# Designing a minibinder against ribosomal protein bS20

The target is the bacterial small ribosomal subunit protein bS20.

Target sequence: MANIKSSEKDIRRTKRRNAANSQNRSRLRTQAKKVLKAIKEKDQKAAMTLFIEYTSLLDKAAKTNLIHSKNADRKKSRMAKRLNSSAA

Starting binder sequence: DEEAERIIADIRRLARRAGNDRAAITRAFRRVLKNRPDLSPRVLRRLIRMFIRFLRRAERRRNQ

In silico complex, binder last:
């Protein structure tokens, strides 16, 4: 009885965590697309604004172990190259 | 131009004091972009390069 209740609580906790993780990963992808769109449209202010938010989301994701910190650093660096290139 | 240089210097000072506090650095850049919609493309390019430099400095310290 007690093990069954603990297992049901763990299942609900895991489902909530998985949903939050999925939402947070989707948010990262969406933000990356927004930055790239602003770069393609040559809207430098929008691109910079969206890039700053993208780096913040990546840092939060690394802090909560949603992604590894080196992956977050690589994603920031690659997007920074694209942004810096278009600003030239 | 003198106003833009003052803004850039203020952000540089804040980032130096913040060290690896990326949230503080991010807030400062976000505030400038929000409060100054009239920044020229040249100033925006400088802000972009500064922000990237600060991010890389913070990454190096974390990896040490």
């Amino acid at each position: 009885m007690a093990n069954i209740k603990s297992s049901e609580k763990d299942i609900r906790r895991t489902k909530r965590r998985n949903a939050a993780n999925s939402q947070n990963r989707s948010r990262l992808r969406t933000q990356a697309k927004k930055v790239l769109k602003a770069i393609k449209e040559k809207d430098q202010k929008a691109a910079m604004t969206l890039f700053i938010e993208y780096t913040s989301l990546l840092d939060k994701a690394a802090k909560t172990n949603l992604i590894h910190s080196k992956n977050a650093d690589r994603k920031k660096s690659r997007m920074a190259k694209r942004l810096n290139s278009s600003a030239a | 131009d003198e106003e833009a240089e003052r803004i850039i210097a203020d952000i540089r000072r804040l980032a130096r004091r913040a060290g690896n506090d990326r949230a503080a650095i991010t807030r400062a850049f976000r505030r400038v972009l929000k409060n100054r919609p009239d920044l020229s493309p040249r100033v925006l390019r400088r802000l972009i390069r500064m922000f990237i430099r600060f991010l890389r400095r913070a990454e190096r310290r974390r990896n040490q």

However plausible they seem, all structures and binding effects described here are computed predictions, not measurements.

## Round 1: Arg30Leu

Arg30Leu, in binder helix 2, gives a better predicted binder than the starting design. Arginine forms a salt bridge with target Glu53, whereas leucine rests against target Thr49, Ile52 and Glu53. Nearby, binder Phe29 gains contact with target Ile52, and binder Leu33 with target Thr49. Nonpolar packing seems worth more here than the charge pair. This design becomes the running best.

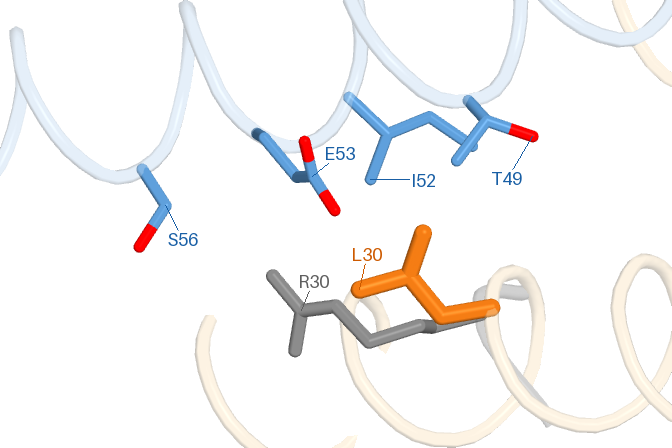
Arg30Leu, with the old side chain in gray, the new one in orange, and target Thr49, Ile52, Glu53 and Ser56 in blue. Throughout, dashed lines are the polar contacts of just the one model drawn; the text goes by what most predictions agree on, which may be fewer bonds.

## Round 2: Arg45Phe, Leu47Val and Ile48Leu

Together, Arg45Phe, Leu47Val and Ile48Leu in helix 3 are expected to hurt. All three positions keep their partners, and the new Leu48 also reaches target Phe51 and Asn84. However, binder Phe29 loses target Met48 and Ile52, so the gains on helix 3 may come at the expense of helix 2. No single mutation can be blamed, and none is kept.

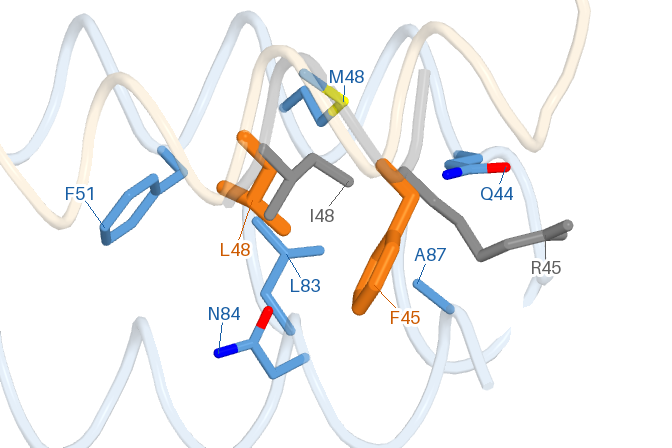
Ile48Leu and Arg45Phe, with target residues including Met48, Phe51, Leu83 and Ala87.

## Round 3: Leu33Gly, Leu47Lys and Leu55Met

Combining Leu33Gly, Leu47Lys and Leu55Met is predicted to diminish binding sharply, and no reliable complex emerges. In the running best, Leu33 and Leu47 both touch target Met48, while Leu55 meets target Phe51 and Thr55. Glycine removes a side chain and can loosen a helix, and lysine brings charge to a nonpolar contact. Either could contribute, and the set is dropped.

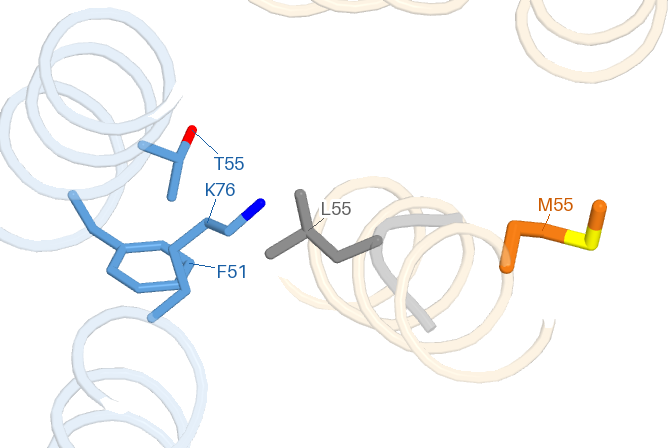
Leu55Met, with the variant laid onto the earlier design's pose beside target Phe51, Thr55 and Lys76.

## Round 4: Leu33Arg

Leu33Arg alone yields a far poorer predicted binder and is discarded. This helix 2 leucine nestles against target Lys45, Met48 and Thr49, with a backbone hydrogen bond to that lysine. With arginine, the binder cannot be placed convincingly. A positive charge probably suits neither the nonpolar surface nor the neighboring lysine.

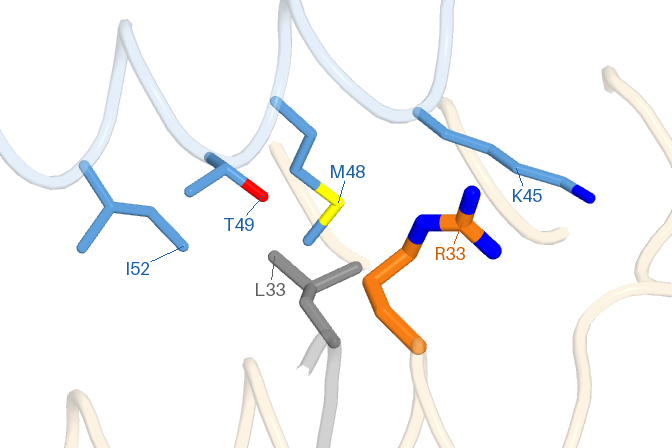
Leu33Arg beside target Lys45, Met48, Thr49 and Ile52.

## Round 5: Phe51Ala

Phe51Ala, in binder helix 3, is computed to be strongly unfavorable. The binder's ring lies against the target's own Phe51, along with target Ile52 and Thr55. Alanine leaves no dependable binding arrangement, presumably because a methyl group cannot fill the space the ring vacates. Phenylalanine stays.

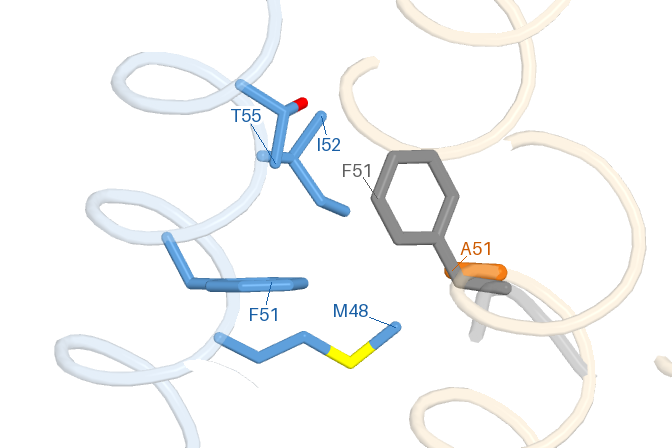
Binder Phe51Ala with target Met48, Phe51, Ile52 and Thr55.

## Round 6: Leu55Met

On its own, Leu55Met leaves predicted binding about unchanged. Leucine in helix 3 sits against target Phe51 and Thr55, while methionine only brushes target Thr55, Asp59 and Lys76. The position appears to tolerate another nonpolar side chain, which points to the other mutations as the likelier trouble in round 3. The running best keeps leucine.

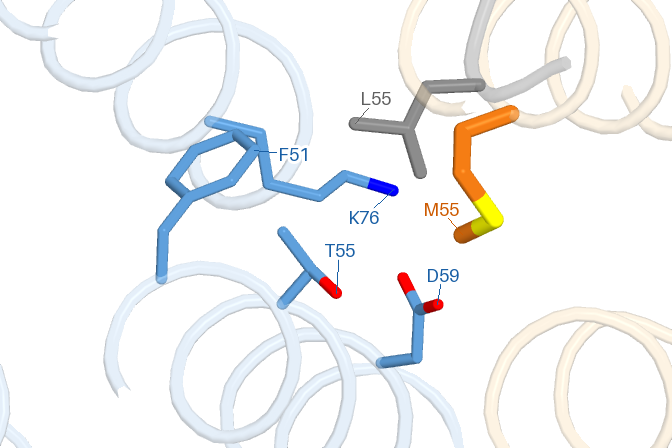
Leu55Met near target Phe51, Thr55, Asp59 and Lys76.

## Round 7: Leu30Thr

Leu30Thr is predicted to diminish binding and is not adopted. Where leucine spans target Thr49, Ile52 and Glu53, the shorter, more polar threonine merely grazes target Ile52. Binder Phe29 and Leu33 lose contacts too. As in round 1, this site seems to reward leucine's nonpolar reach.

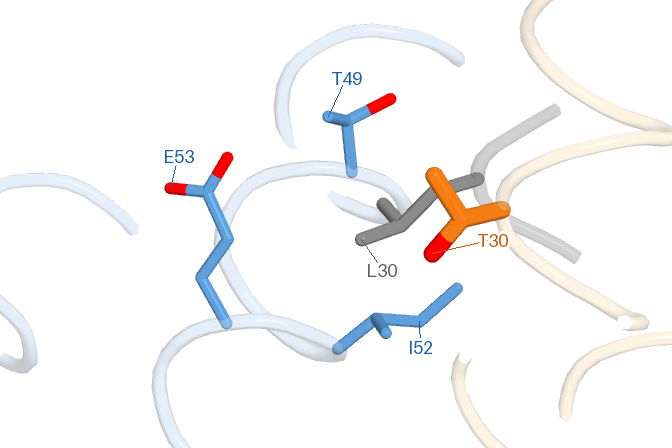
Leu30Thr facing target Thr49, Ile52 and Glu53.

## Round 8: Phe51Val

With Phe51Val, the design is a much poorer predicted binder and is set aside. No trustworthy complex remains to replace the ring's contacts with target Phe51, Ile52 and Thr55. Valine is hydrophobic but short, suggesting that this position needs size and shape as well as nonpolar character.

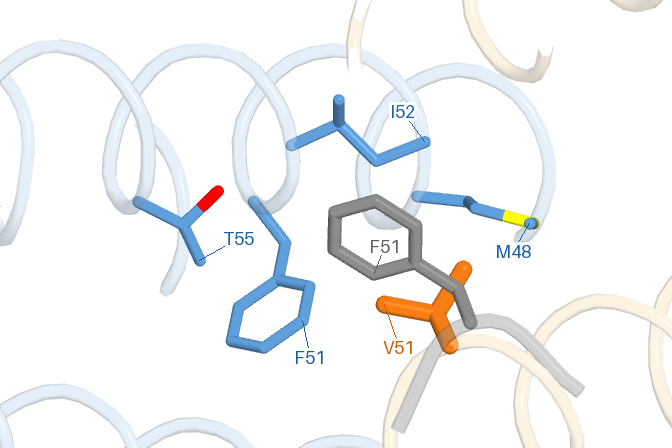
Binder Phe51Val with target Met48, Phe51, Ile52 and Thr55.

## Round 9: Leu33Lys, Phe51His and Arg56Leu

Leu33Lys, Phe51His and Arg56Leu are jointly expected to hurt badly, and the binder's placement becomes uncertain. The original Arg56 hardly reaches target Ser77, but the other mutations put polar groups where nonpolar ones meet target Met48 and Phe51. That is a plausible cause given rounds 4 and 5, though the effects cannot be separated. The running best stands.

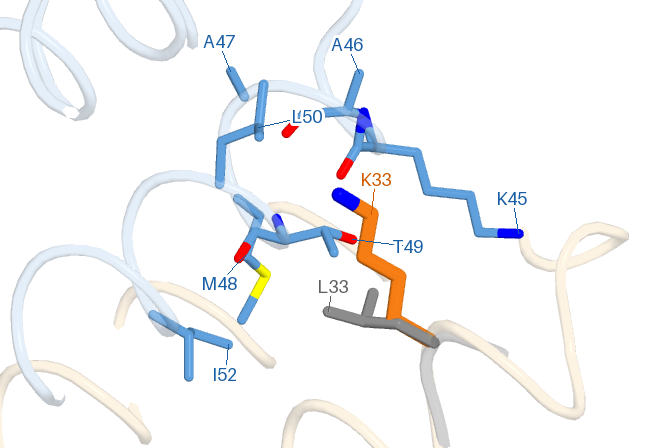
Leu33Lys, with the variant laid onto the earlier design's pose near target residues including Lys45, Met48, Thr49 and Ile52.

## Round 10: Leu44Ile

Leu44Ile, in helix 3, is predicted to boost binding and joins Arg30Leu in the running best. Both isomers contact target Gln44 and Lys45, so the local partners do not explain the gain. Elsewhere, binder Arg36 acquires a backbone hydrogen bond to target Lys45, while binder Leu33 and Phe51 lose some packing. Isoleucine's different branching may subtly reseat the binder.

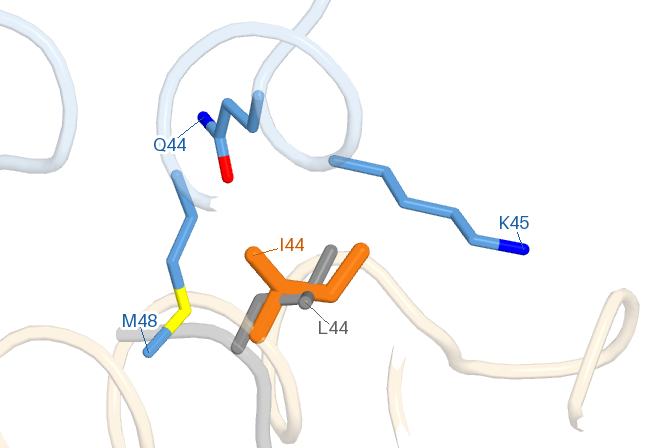
Leu44Ile beside target Gln44, Lys45 and Met48.

## Round 11: Phe51Trp

Phe51Trp makes a poorer predicted binder than the new running best and is rejected. Tryptophan still meets target Phe51 and Ile52, but binder Ile52 loses target Asn84. The penalty is milder than with alanine or valine, consistent with a site that favors an aromatic ring of phenylalanine's size.

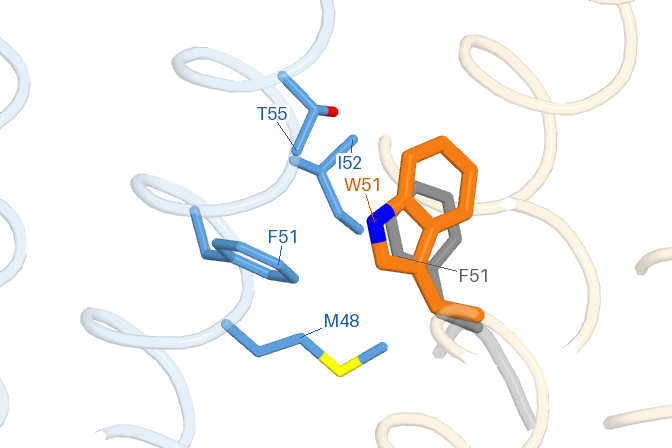
Binder Phe51Trp with target Met48, Phe51, Ile52 and Thr55.

## Round 12: Lys34Arg

Lys34Arg, in helix 2, is computed to be roughly neutral. Lysine has no lasting target contact, while arginine forms a salt bridge with target Glu53. Such pairs often add little when water competes for both charges, which may be the case here. The mutation is not carried forward.

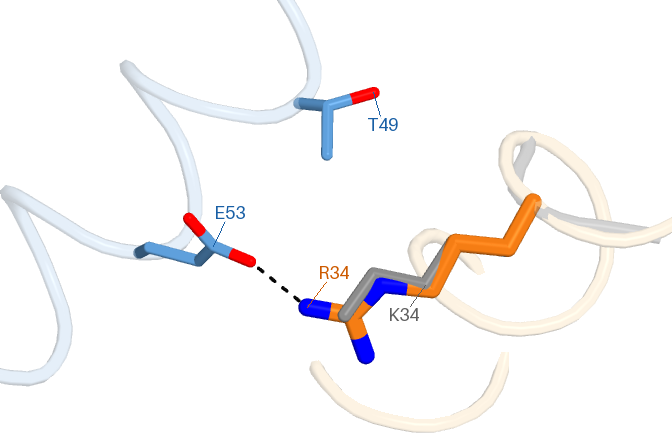
Lys34Arg near target Thr49 and Glu53.

## Round 13: Arg36His

The loop mutation Arg36His is expected to hurt. The backbone hydrogen bond to target Lys45 gives way to a glancing contact, and binder Phe29 loses target Ile52. A side chain can influence backbone bonding through loop shape, and histidine may do so here. Arginine is retained.

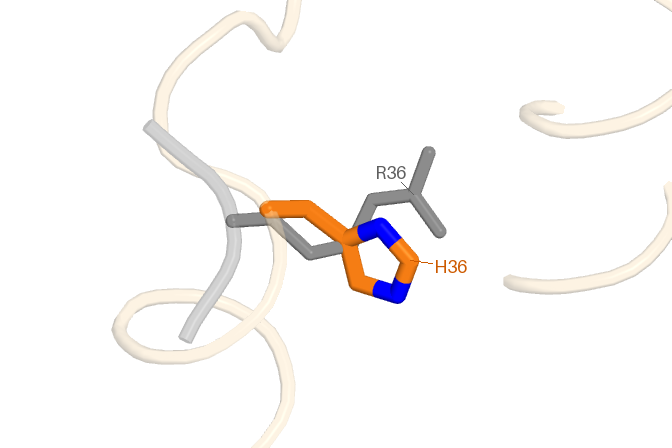
Arg36His, with no target residue close enough to be drawn.

## Round 14: Ala58Leu

Ala58Leu, in helix 3, is computed to be unfavorable, so alanine stays. Neither side chain steadily touches the target, and the effect is probably indirect. Binder Arg22 gains contact with target Thr55, but binder Phe29 loses target Ile52, binder Leu30 loses target Glu53, and the loop's hydrogen bond to target Lys45 disappears.

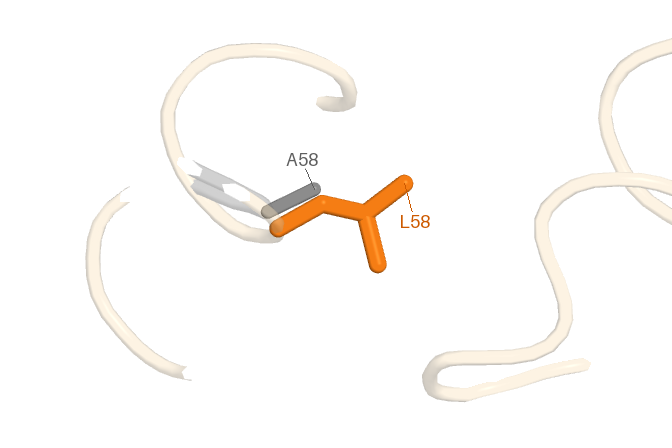
Ala58Leu, with no target residue near enough to appear.

## Round 15: Leu30Met, Leu47Ala and Glu59Asp

Leu30Met, Leu47Ala and Glu59Asp together produce a far poorer predicted binder, with no credible bound arrangement. Methionine replaces a leucine covering target Thr49, Ile52 and Glu53, alanine shortens a side chain touching target Met48, and aspartate preserves a negative charge that lay near target Asp73. Lost packing is a reasonable guess, but no mutation is isolated. All are dropped.

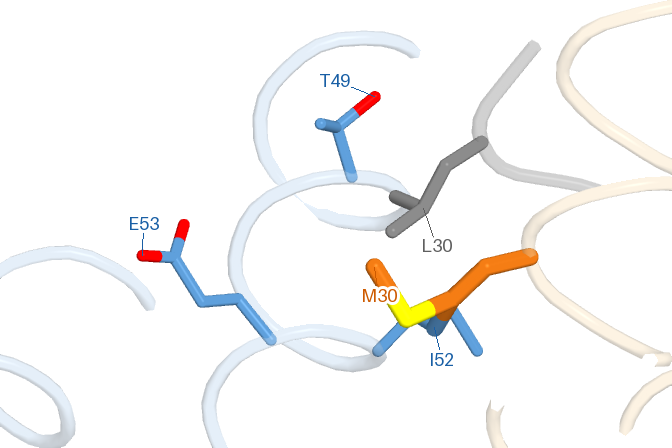
Leu30Met facing target Thr49, Ile52 and Glu53.

## Round 16: Phe29Gln

Phe29Gln, in helix 2, is predicted to diminish binding greatly and is not kept. Phenylalanine touches both target Met48 and Ile52, while glutamine retains only the latter. A polar amide is probably a poor substitute for a broad ring over these hydrophobic residues.

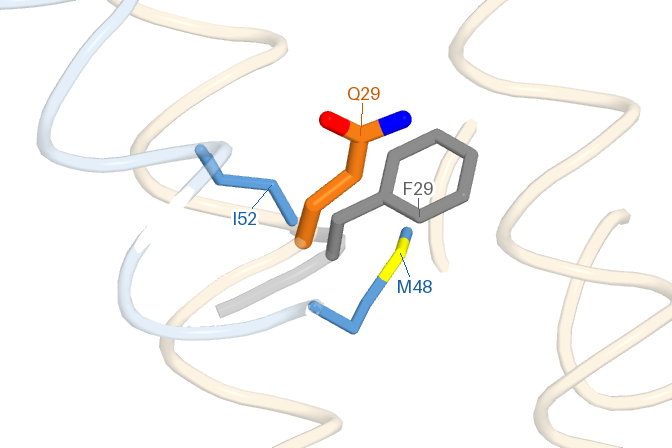
Phe29Gln with target Met48 and Ile52.

## Round 17: Arg22Glu, Thr26Asn and Ala28Ile

Arg22Glu, Thr26Asn and Ala28Ile, all in helix 2, are together expected to help and enter the running best. Whereas Thr26 only skims target Ile52, Asn26 settles against it and hydrogen bonds to target Thr55 and Ser56. Arg22Glu removes a positive charge near target Lys76, but gives up a hydrogen bond to target Thr55 and turns a salt bridge with target Asp59 into a like-charge pairing. Binder position 28 makes no steady contact before or after. The asparagine's bonds are an appealing explanation, but the credit belongs to the set.

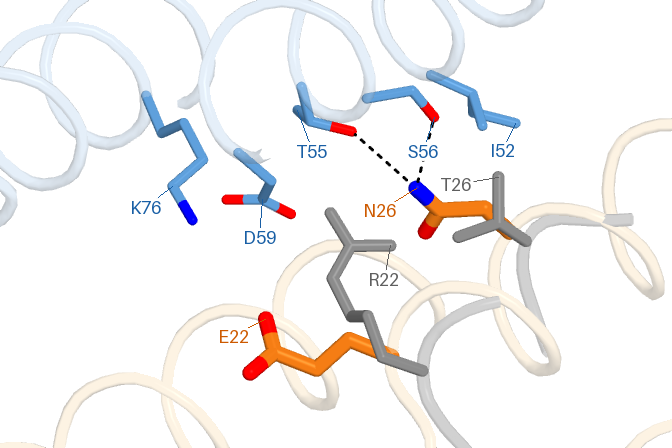
Arg22Glu and Thr26Asn with target Ile52, Thr55, Ser56, Asp59 and Lys76.

## The final design and what the target wants

The overall best is the round 17 design, a far better predicted binder than the start. It carries Arg22Glu, Thr26Asn, Ala28Ile, Arg30Leu and Leu44Ile.

Final sequence: DEEAERIIADIRRLARRAGNDEAAINRIFLRVLKNRPDLSPRVIRRLIRMFIRFLRRAERRRNQ

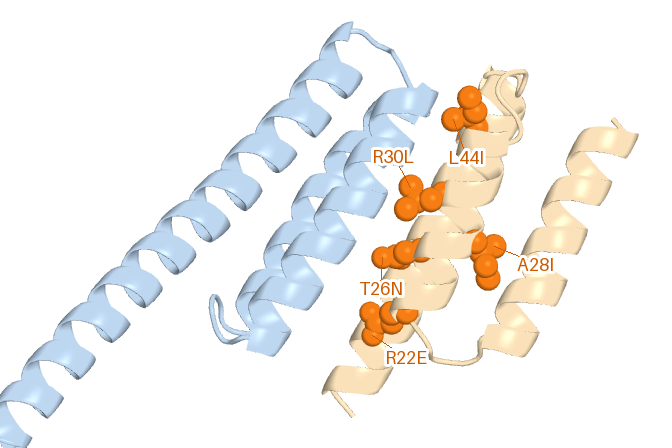
The final complex, with the target in pale blue, the binder in pale orange, and side chains that differ from the start as orange spheres.

The predictions favor a nonpolar face on binder helices 2 and 3 that covers target Met48, Phe51 and Ile52. On the binder, this means phenylalanine at positions 29 and 51 and leucine at 30 and 33. Binder Leu47, Ile48, Ile52 and Leu55 extend that face, with methionine tolerated at 55.

Around this core, the predictions favor isoleucine at binder position 44, arginine at 36 and alanine at 58. They also favor binder Asn26 beside target Thr55 and Ser56, though the evidence covers it only together with Glu22 and Ile28.

The changes to avoid are shrinking or enlarging the binder's ring at position 51 and placing polar or charged side chains at 29, 30 or 33. Near target Glu53, well-fitted nonpolar packing is predicted to do more for binding than a salt bridge.